Engineer: The target is a DUF2591 domain-containing protein from Pseudomonas.

Target sequence: MNDCELLDLAAKAAGIDLEENRHCPSGGIWIVDKKSGLDVIWSPLTNDGDAMRLATSLQLSILWFTNLQYVMVERRGFGENIGWTEDADRGGALRRAITVVAAQIGTTFP

Starting minibinder: MSEIDKILKKLEKRIEKLAEKIIKKLEELGKEDSREAKYFKKNVEHAKKIAKKVPDLDKDAKEELKEFFEEIIENLEELLEEEEKQ

The predicted pose of the binder on its target:
């Protein structure tokens, strides 16, 4: 599954309406911010705030296995574990694990 | 074989048995090609990949792997419970 498909499914789980395909080449999706009415980029794969808000809204569990160099994200039978080799990559691993689990949850919606 | 190694082998077998039950259940429900099934199979393969590292792990990493496998088992048991309600 490519990142665009992941983002579509994760957005579905987050309750984001995707009437028009507005994928950004650098990653993410153009959405309408309900509070301001302005177009903003939603990018849980690359933006820490978007990832954390996604994990919070879906009540995802985050578990670190530092000796194995893996992070596990899970919720009610869904789960993903992402490994890293360099410590600088840990944030990206977490964001991807969050987004993948959100996408798994998104597959359960019509 | 050390005690932790015996525990890890038992947990790995438990994961395999749970995975087989879930796959059979998904087939009975006609969901074997669903996106849910694809994500499930990927997660099981990740657990198997980590299990192959066991001979090279030190004691602390083996204890951590035990916890990792226990979390996977809990996740699989919850999934199996949900599928059995259908």
């Amino acid at each position: 599954m490519n990142d665009c498909e992941l983002l579509d499914l994760a957005a579905k789980a987050a309750g984001i309406d995707l009437e028009e395909n507005r994928h950004c080449p650098s990653g993410g999706i153009w959405i309408v911010d309900k509070k301001s009415g302005l177009d903003v980029i939603w990018s849980p794969l690359t933006n820490d705030g978007d990832a954390m808000r996604l994990a919070t809204s879906l009540q995802l569990s985050i578990l670190w296995f530092t000796n194995l160099q893996y992070v596990m994200v899970e919720r009610r039978g869904f789960g993903e574990n992402i490994g890293w080799t360099e410590d600088a990559d840990r944030g990206g691993a977490l964001r991807r694990a969050i987004t993948v689990v959100a996408a798994q949850i998104g597959t359960t919606f019509p | 074989m050390s005690e932790i190694d015996k525990i890890l082998k038992k947990l790995e077998k438990r994961i395999e048995k749970l995975a087989e039950k879930i796959i059979k259940k998904l087939e009975e429900l006609g969901k074997e090609d669903s996106r849910e099934a694809k994500y499930f199979k990927k997660n099981v393969e990740h657990a198997k990949k980590i299990a192959k590292k066991v001979p090279d792990l030190d004691k602390d990493a083996k204890e951590e792997l035990k916890e990792f496998f226990e979390e996977i088992i809990e996740n699989l048991e919850e999934l199996l419970e949900e599928e059995e309600k259908q």

Analyst: All structures and binding changes discussed here are computational predictions, not experimental observations.

Engineer: What happens with A61S and F68I, in the binder's third helix?

Analyst: The pair is predicted to impair binding. Binder F68 lies against target F65, L68, M72 and N81, while A61 only grazes target N67 and L68. The variant has no reliable pose, so its contacts can't tell us which substitution is responsible. The starting design remains the incumbent.

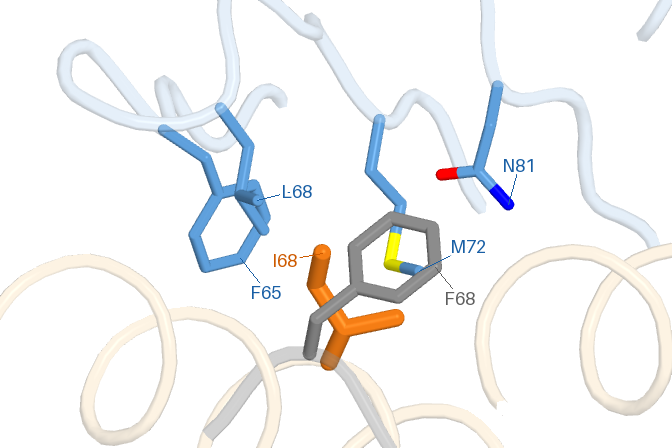
F68I is shown with the old side chain in gray, the new one in orange, and target F65, L68, M72 and N81 in blue. Only one of the repeated predictions is pictured each time, with dashes for its possible hydrogen bonds; only those that persist from model to model count as bonds in the text.

Engineer: What about L65A with F68W, in the same helix?

Analyst: The modelled interaction gets stronger, and this variant becomes the incumbent. W68 still meets target F65, M72 and N81, and its indole adds a hydrogen bond to N81. The shortened A65 hardly reaches target L68. Elsewhere, binder N43 and H46 lose hydrogen bonds to the target backbone, and Y39 leaves target Q104. The new bond may help, but neither substitution can be credited alone.

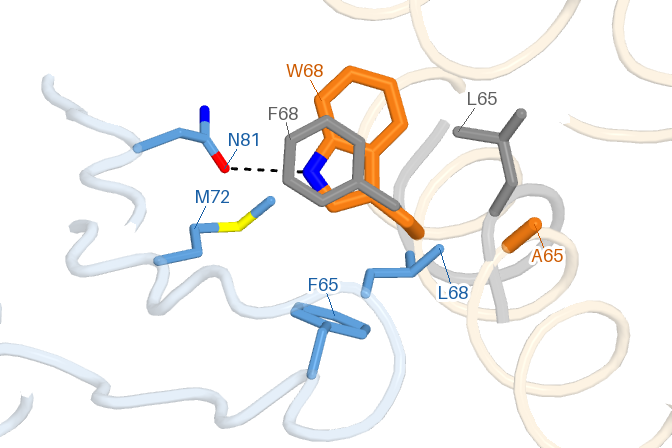
F68W and L65A are shown with target F65, L68, M72 and N81.

Engineer: And E64Y on that background?

Analyst: It is strongly disfavored by the calculation. From helix 3, E64 hydrogen-bonds to the backbone of target loop residues T66, N67 and L68, and to the N67 side chain, while resting against F65. A carboxylate can accept several hydrogen bonds at once, which tyrosine probably can't reproduce. No dependable pose emerges.

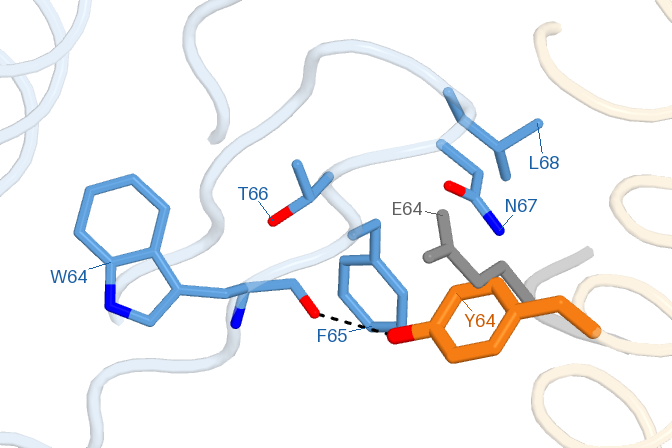
E64Y is shown beside target W64, F65, T66, N67 and L68.

Engineer: How does E71D fare, further along helix 3?

Analyst: The modelled interaction gets weaker. E71 lies against target L63, M72 and E74, despite sharing E74's negative charge. Aspartate, one methylene shorter, loses that packing but stays near the like charge. That probably outweighs the contacts binder W68 gains with target L68 and Y70.

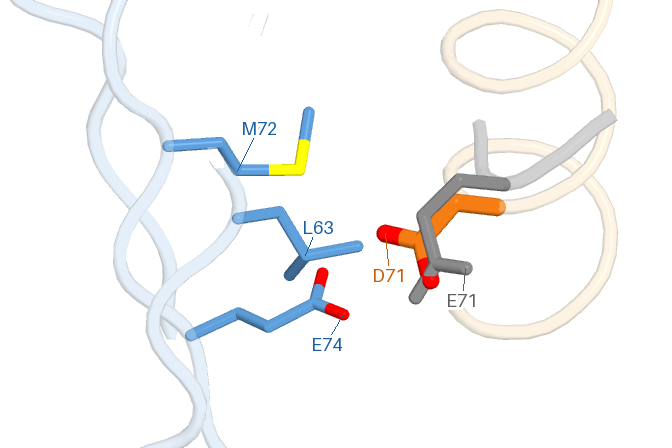
E71D is shown with target L63, M72 and E74.

Engineer: What does E64H do?

Analyst: It is predicted to impair binding severely, and the variant can't be placed with confidence. Histidine can hydrogen-bond, but its ring seems a poor replacement for a carboxylate that engages several groups on the target loop.

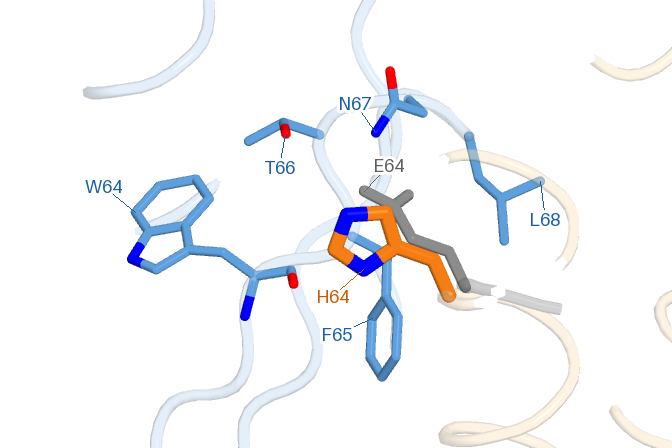
E64H is laid onto the earlier design's pose, beside target residues W64 through L68.

Engineer: Suppose E64M comes with N75Y, also in helix 3.

Analyst: The modelled interaction gets much weaker, with no trustworthy pose. Methionine has roughly glutamate's reach but lacks the oxygens that hold the loop. N75Y also replaces a hydrogen-bond partner of target E74, so both substitutions may contribute.

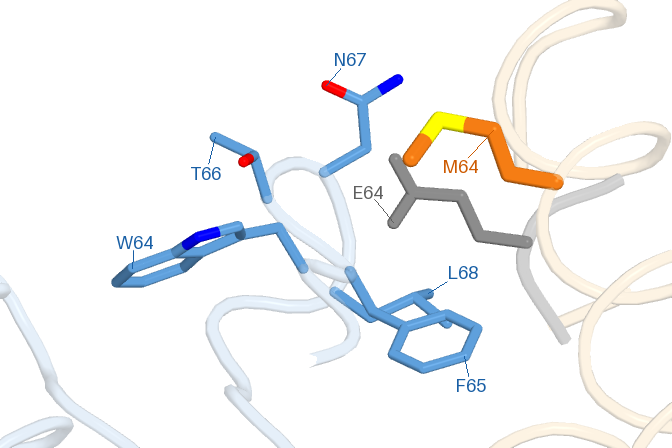
E64M is shown with target residues W64 through L68.

Engineer: And E64N together with E71N?

Analyst: The calculation heavily disfavors them and gives no reliable placement. Asparagine is polar, but shorter than glutamate and neutral. It may fall short of the target loop from position 64, and of target L63 and M72 from position 71. Any relief of repulsion near target E74 is evidently not enough.

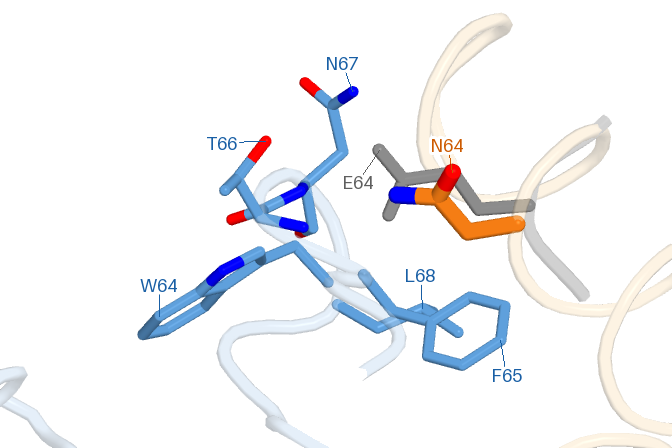
E64N is overlaid on the earlier design's pose, with target residues W64 through L68.

Engineer: What comes of E67R and N75L, both in helix 3?

Analyst: Together they are predicted to impair binding. E67 only brushes target F65, whereas arginine settles against it and hydrogen-bonds to the backbone of target W64. Binder W68 also gains target Y70. However, leucine can't keep N75's hydrogen bond to target E74, and binder I72 loses target M72. The losses appear to outweigh the gains.

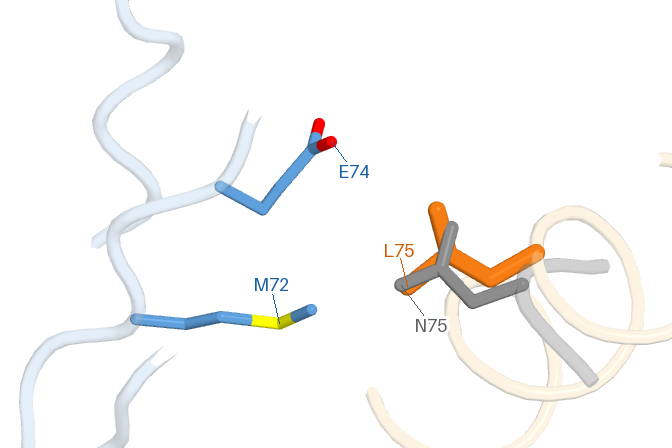
N75L is shown with target M72 and E74.

Engineer: How about Y39H, in helix 2, with E64F?

Analyst: The modelled interaction becomes far weaker. In the incumbent, Y39 rests on target F78 and G79, and the variant's pose is too uncertain to say whether histidine does too. Phenylalanine's side chain can't make E64's hydrogen bonds. Given the single substitutions at 64, that loss could be explanation enough.

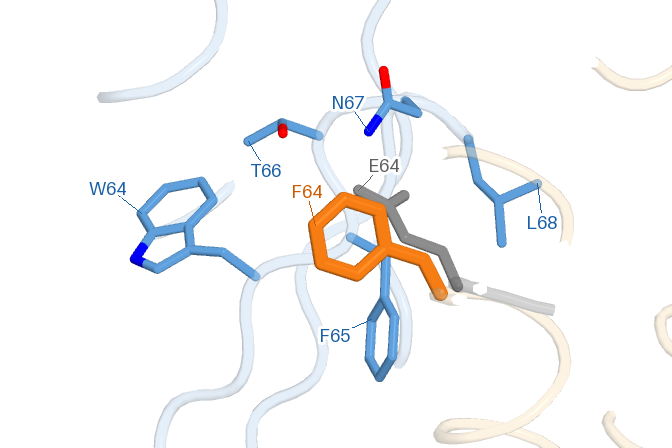
E64F is placed on the earlier design's pose, next to target residues W64 through L68.

Engineer: What does H46F do, in helix 2?

Analyst: It is predicted to improve binding, and joins L65A and F68W in the incumbent. Both rings sit against target Y70 and N81, so the contacts alone don't explain the gain. Histidine had already lost its backbone hydrogen bond there, and a less polar ring may better suit a role that is now just packing.

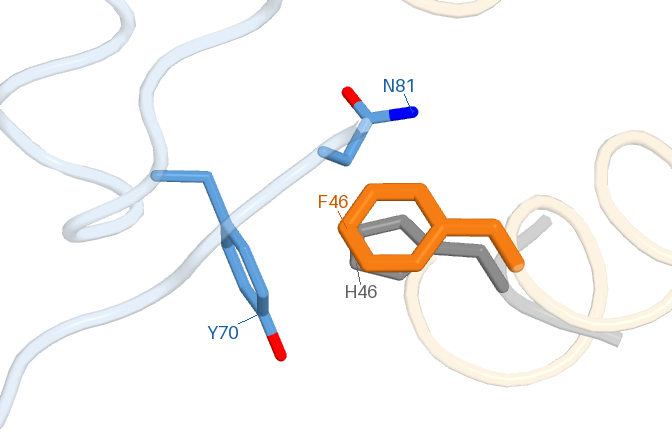
H46F is shown with target Y70 and N81.

Engineer: With F46 in place, what does E71D do?

Analyst: It is strongly disfavored by the calculation, and no convincing pose is found. E71 still contacts target L63, M72 and E74 in the incumbent. Aspartate has the same charge and loses on both backgrounds, which suggests that reach matters here.

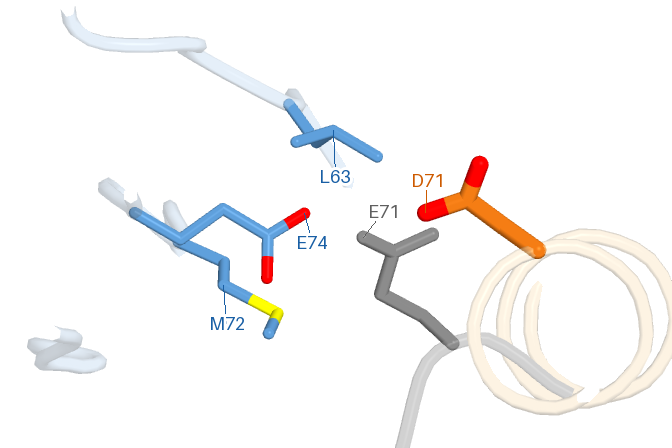
E71D is shown beside target L63, M72 and E74.

Engineer: And R35M with Y39W, both in helix 2?

Analyst: The modelled interaction gets weaker. R35 hydrogen-bonds to the backbone of target G77 and leans on F78, while methionine contacts target T107 instead. W39 keeps target F78 and trades G77 for G79 and Q104, with a hydrogen bond to the G79 backbone. Binder W68 also loses target M72. Tryptophan's new contacts may not repay those losses, though the two substitutions aren't separated.

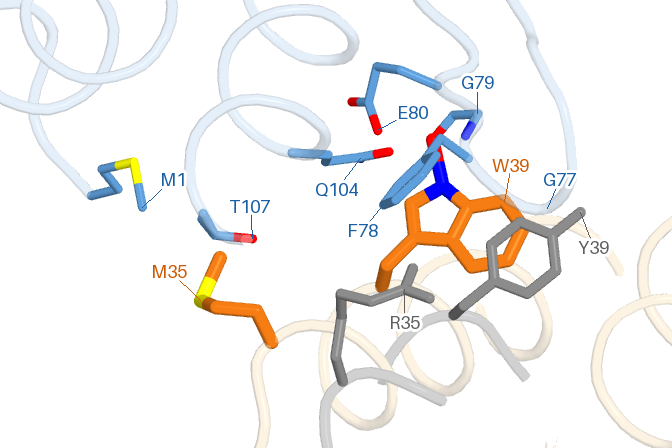
Y39W and R35M are shown with target residues including G77, F78, G79, Q104 and T107.

Engineer: What about L57M, in the loop between helices 2 and 3?

Analyst: It is predicted to impair binding greatly. Either side chain touches target L68, and binder W68 loses its contact with target M72. Branched leucine may fit more snugly than flexible methionine, but the contacts don't account for so large an effect.

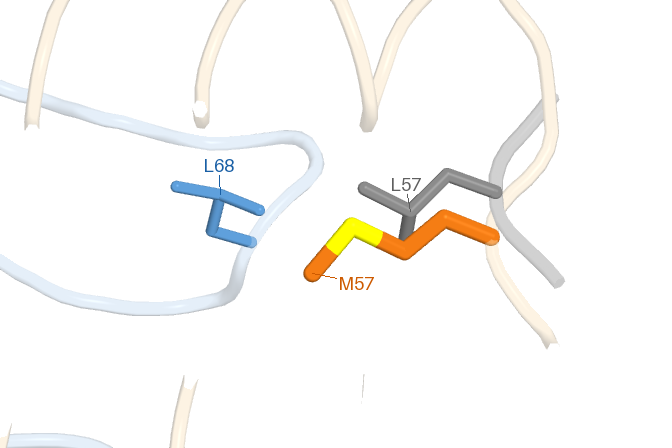
L57M is shown with target L68.

Engineer: How do A61I and E78D fare, toward opposite ends of helix 3?

Analyst: The modelled interaction gets much weaker, and the pose is uncertain. A61 now sits against target N67, where a bulky isoleucine might crowd the loop that binder E64 holds. E78 only skims target R76, which makes A61I the likelier cause, though it isn't tested alone.

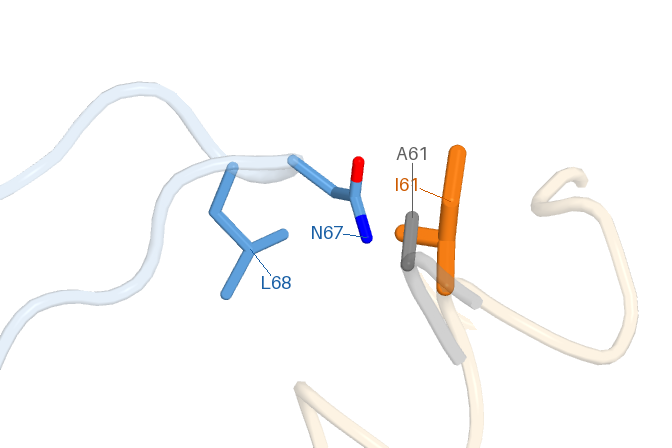
A61I is shown with target N67 and L68.

Engineer: What happens with W68V and E82D, in that same helix?

Analyst: This variant is strongly favored by the calculation and becomes the incumbent. Valine keeps only target F65, giving up M72 and N81 along with the hydrogen bond, but binder F46 now reaches M72. E82 had no steady partner, whereas D82 forms a salt bridge with target R76, as does binder E81. A smaller residue at 68 may let the helices settle differently, but its share can't be separated from that of D82.

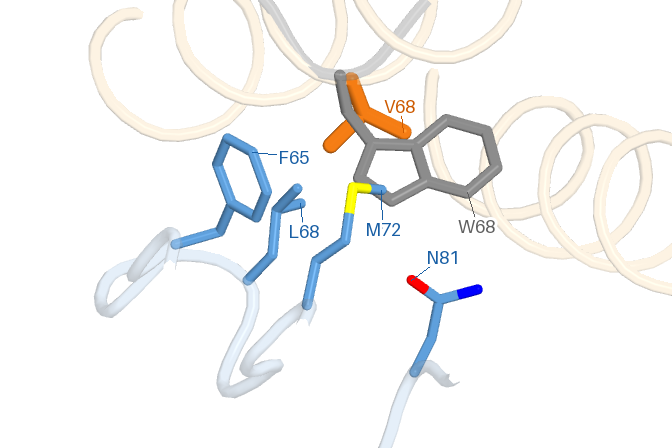
W68V is shown with target F65, L68, M72 and N81.

Engineer: From there, what about D60K, early in helix 3, with V68W?

Analyst: That combination is predicted to impair binding sharply. K60 rests on target N67, which aspartate hardly reached, and W68 regains its hydrogen bond to target N81. Yet binder F46 loses target M72, and binder I50 loses target Y70. The bulky indole may hold helix 2 away from those strands, though lysine could contribute too.

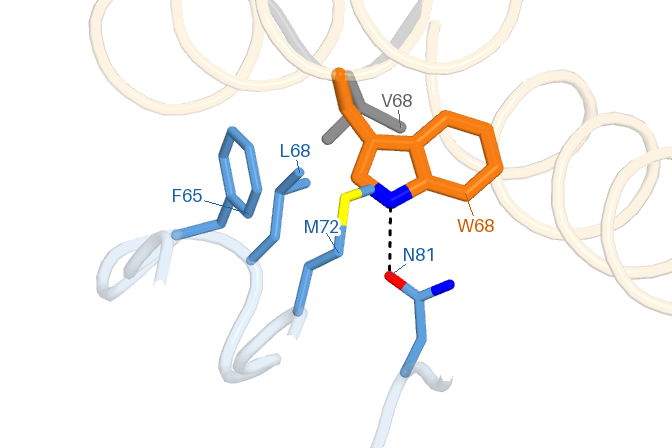
V68W is shown beside target F65, L68, M72 and N81.

Engineer: And R35K with F46K?

Analyst: The modelled interaction is far weaker, with no reliable pose. F46 covers target Y70, M72 and N81, a largely nonpolar patch where burying a lysine charge is probably costly. Lysine at 35 stays positive, but may not reproduce arginine's contacts with target G77 and F78.

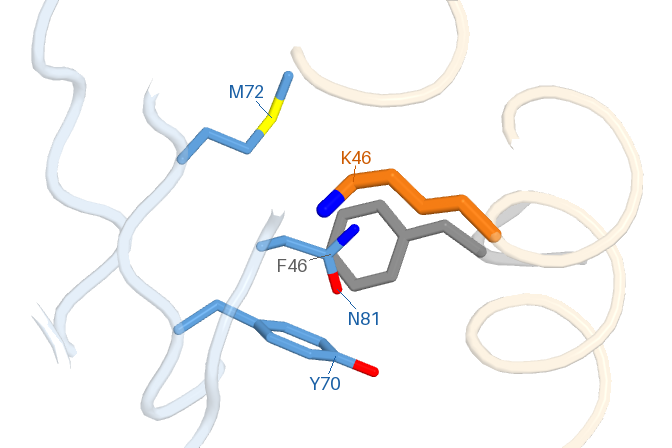
F46K is shown with target Y70, M72 and N81.

Engineer: What does E81D do, near the end of helix 3?

Analyst: Predicted binding is essentially unchanged, so the incumbent keeps E81. The shorter aspartate loses the salt bridge to target R76 and finds no other steady partner. Binder E78 and D82 also pair with R76 in the incumbent, which may make this bridge dispensable.

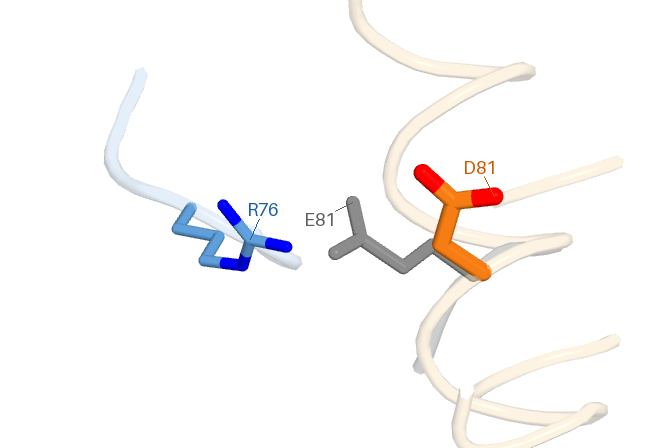
E81D is shown with target R76.

Engineer: Which design ranks best overall?

Analyst: The one carrying H46F, L65A, F68V and E82D relative to the start. Its modelled interaction is much stronger than the starting design's, and its interface is predicted with confidence.

Final sequence: MSEIDKILKKLEKRIEKLAEKIIKKLEELGKEDSREAKYFKKNVEFAKKIAKKVPDLDKDAKEEAKEVFEEIIENLEELLEDEEKQ

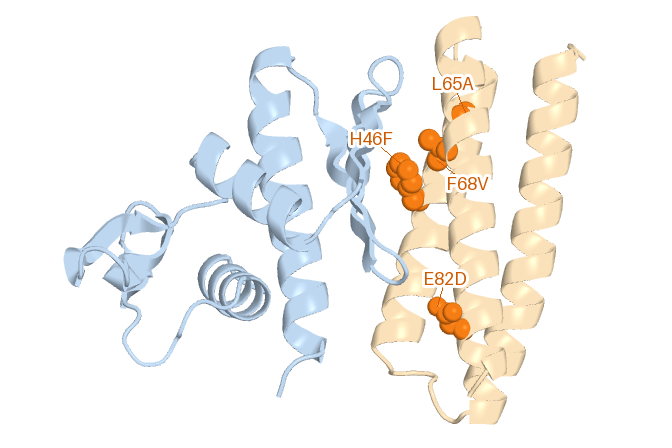
The whole final complex is shown with the target in pale blue, the binder in pale orange, and side chains that differ from the start as orange spheres.

Engineer: So what does this target want from a binder?

Analyst: Most clearly, the predictions favor glutamate at binder position 64, hydrogen-bonding to the target loop from T66 to L68. Every variant that replaces it is strongly disfavored. Beside that loop, they favor keeping leucine at 57 and probably a small residue at 61.

Over the target's strands, they favor a nonpolar ring at 46 against Y70 and M72, and glutamate rather than aspartate at 71. The best combination has a compact valine at 68 against target F65, although tryptophan is favored in an earlier pairing, so the preferred size may depend on its neighbors. That design also keeps R35 and Y39 by target G77 and F78, has N75 bonded to target E74, and places acidic residues around target R76. Support for these comes mainly from paired substitutions.

The calculation argues against losing the carboxylate at 64, shortening 71 or putting methionine at 57, and less certainly against bulk at 61 or charge at 46. An added hydrogen bond doesn't guarantee better predicted binding when existing contacts are lost along the way.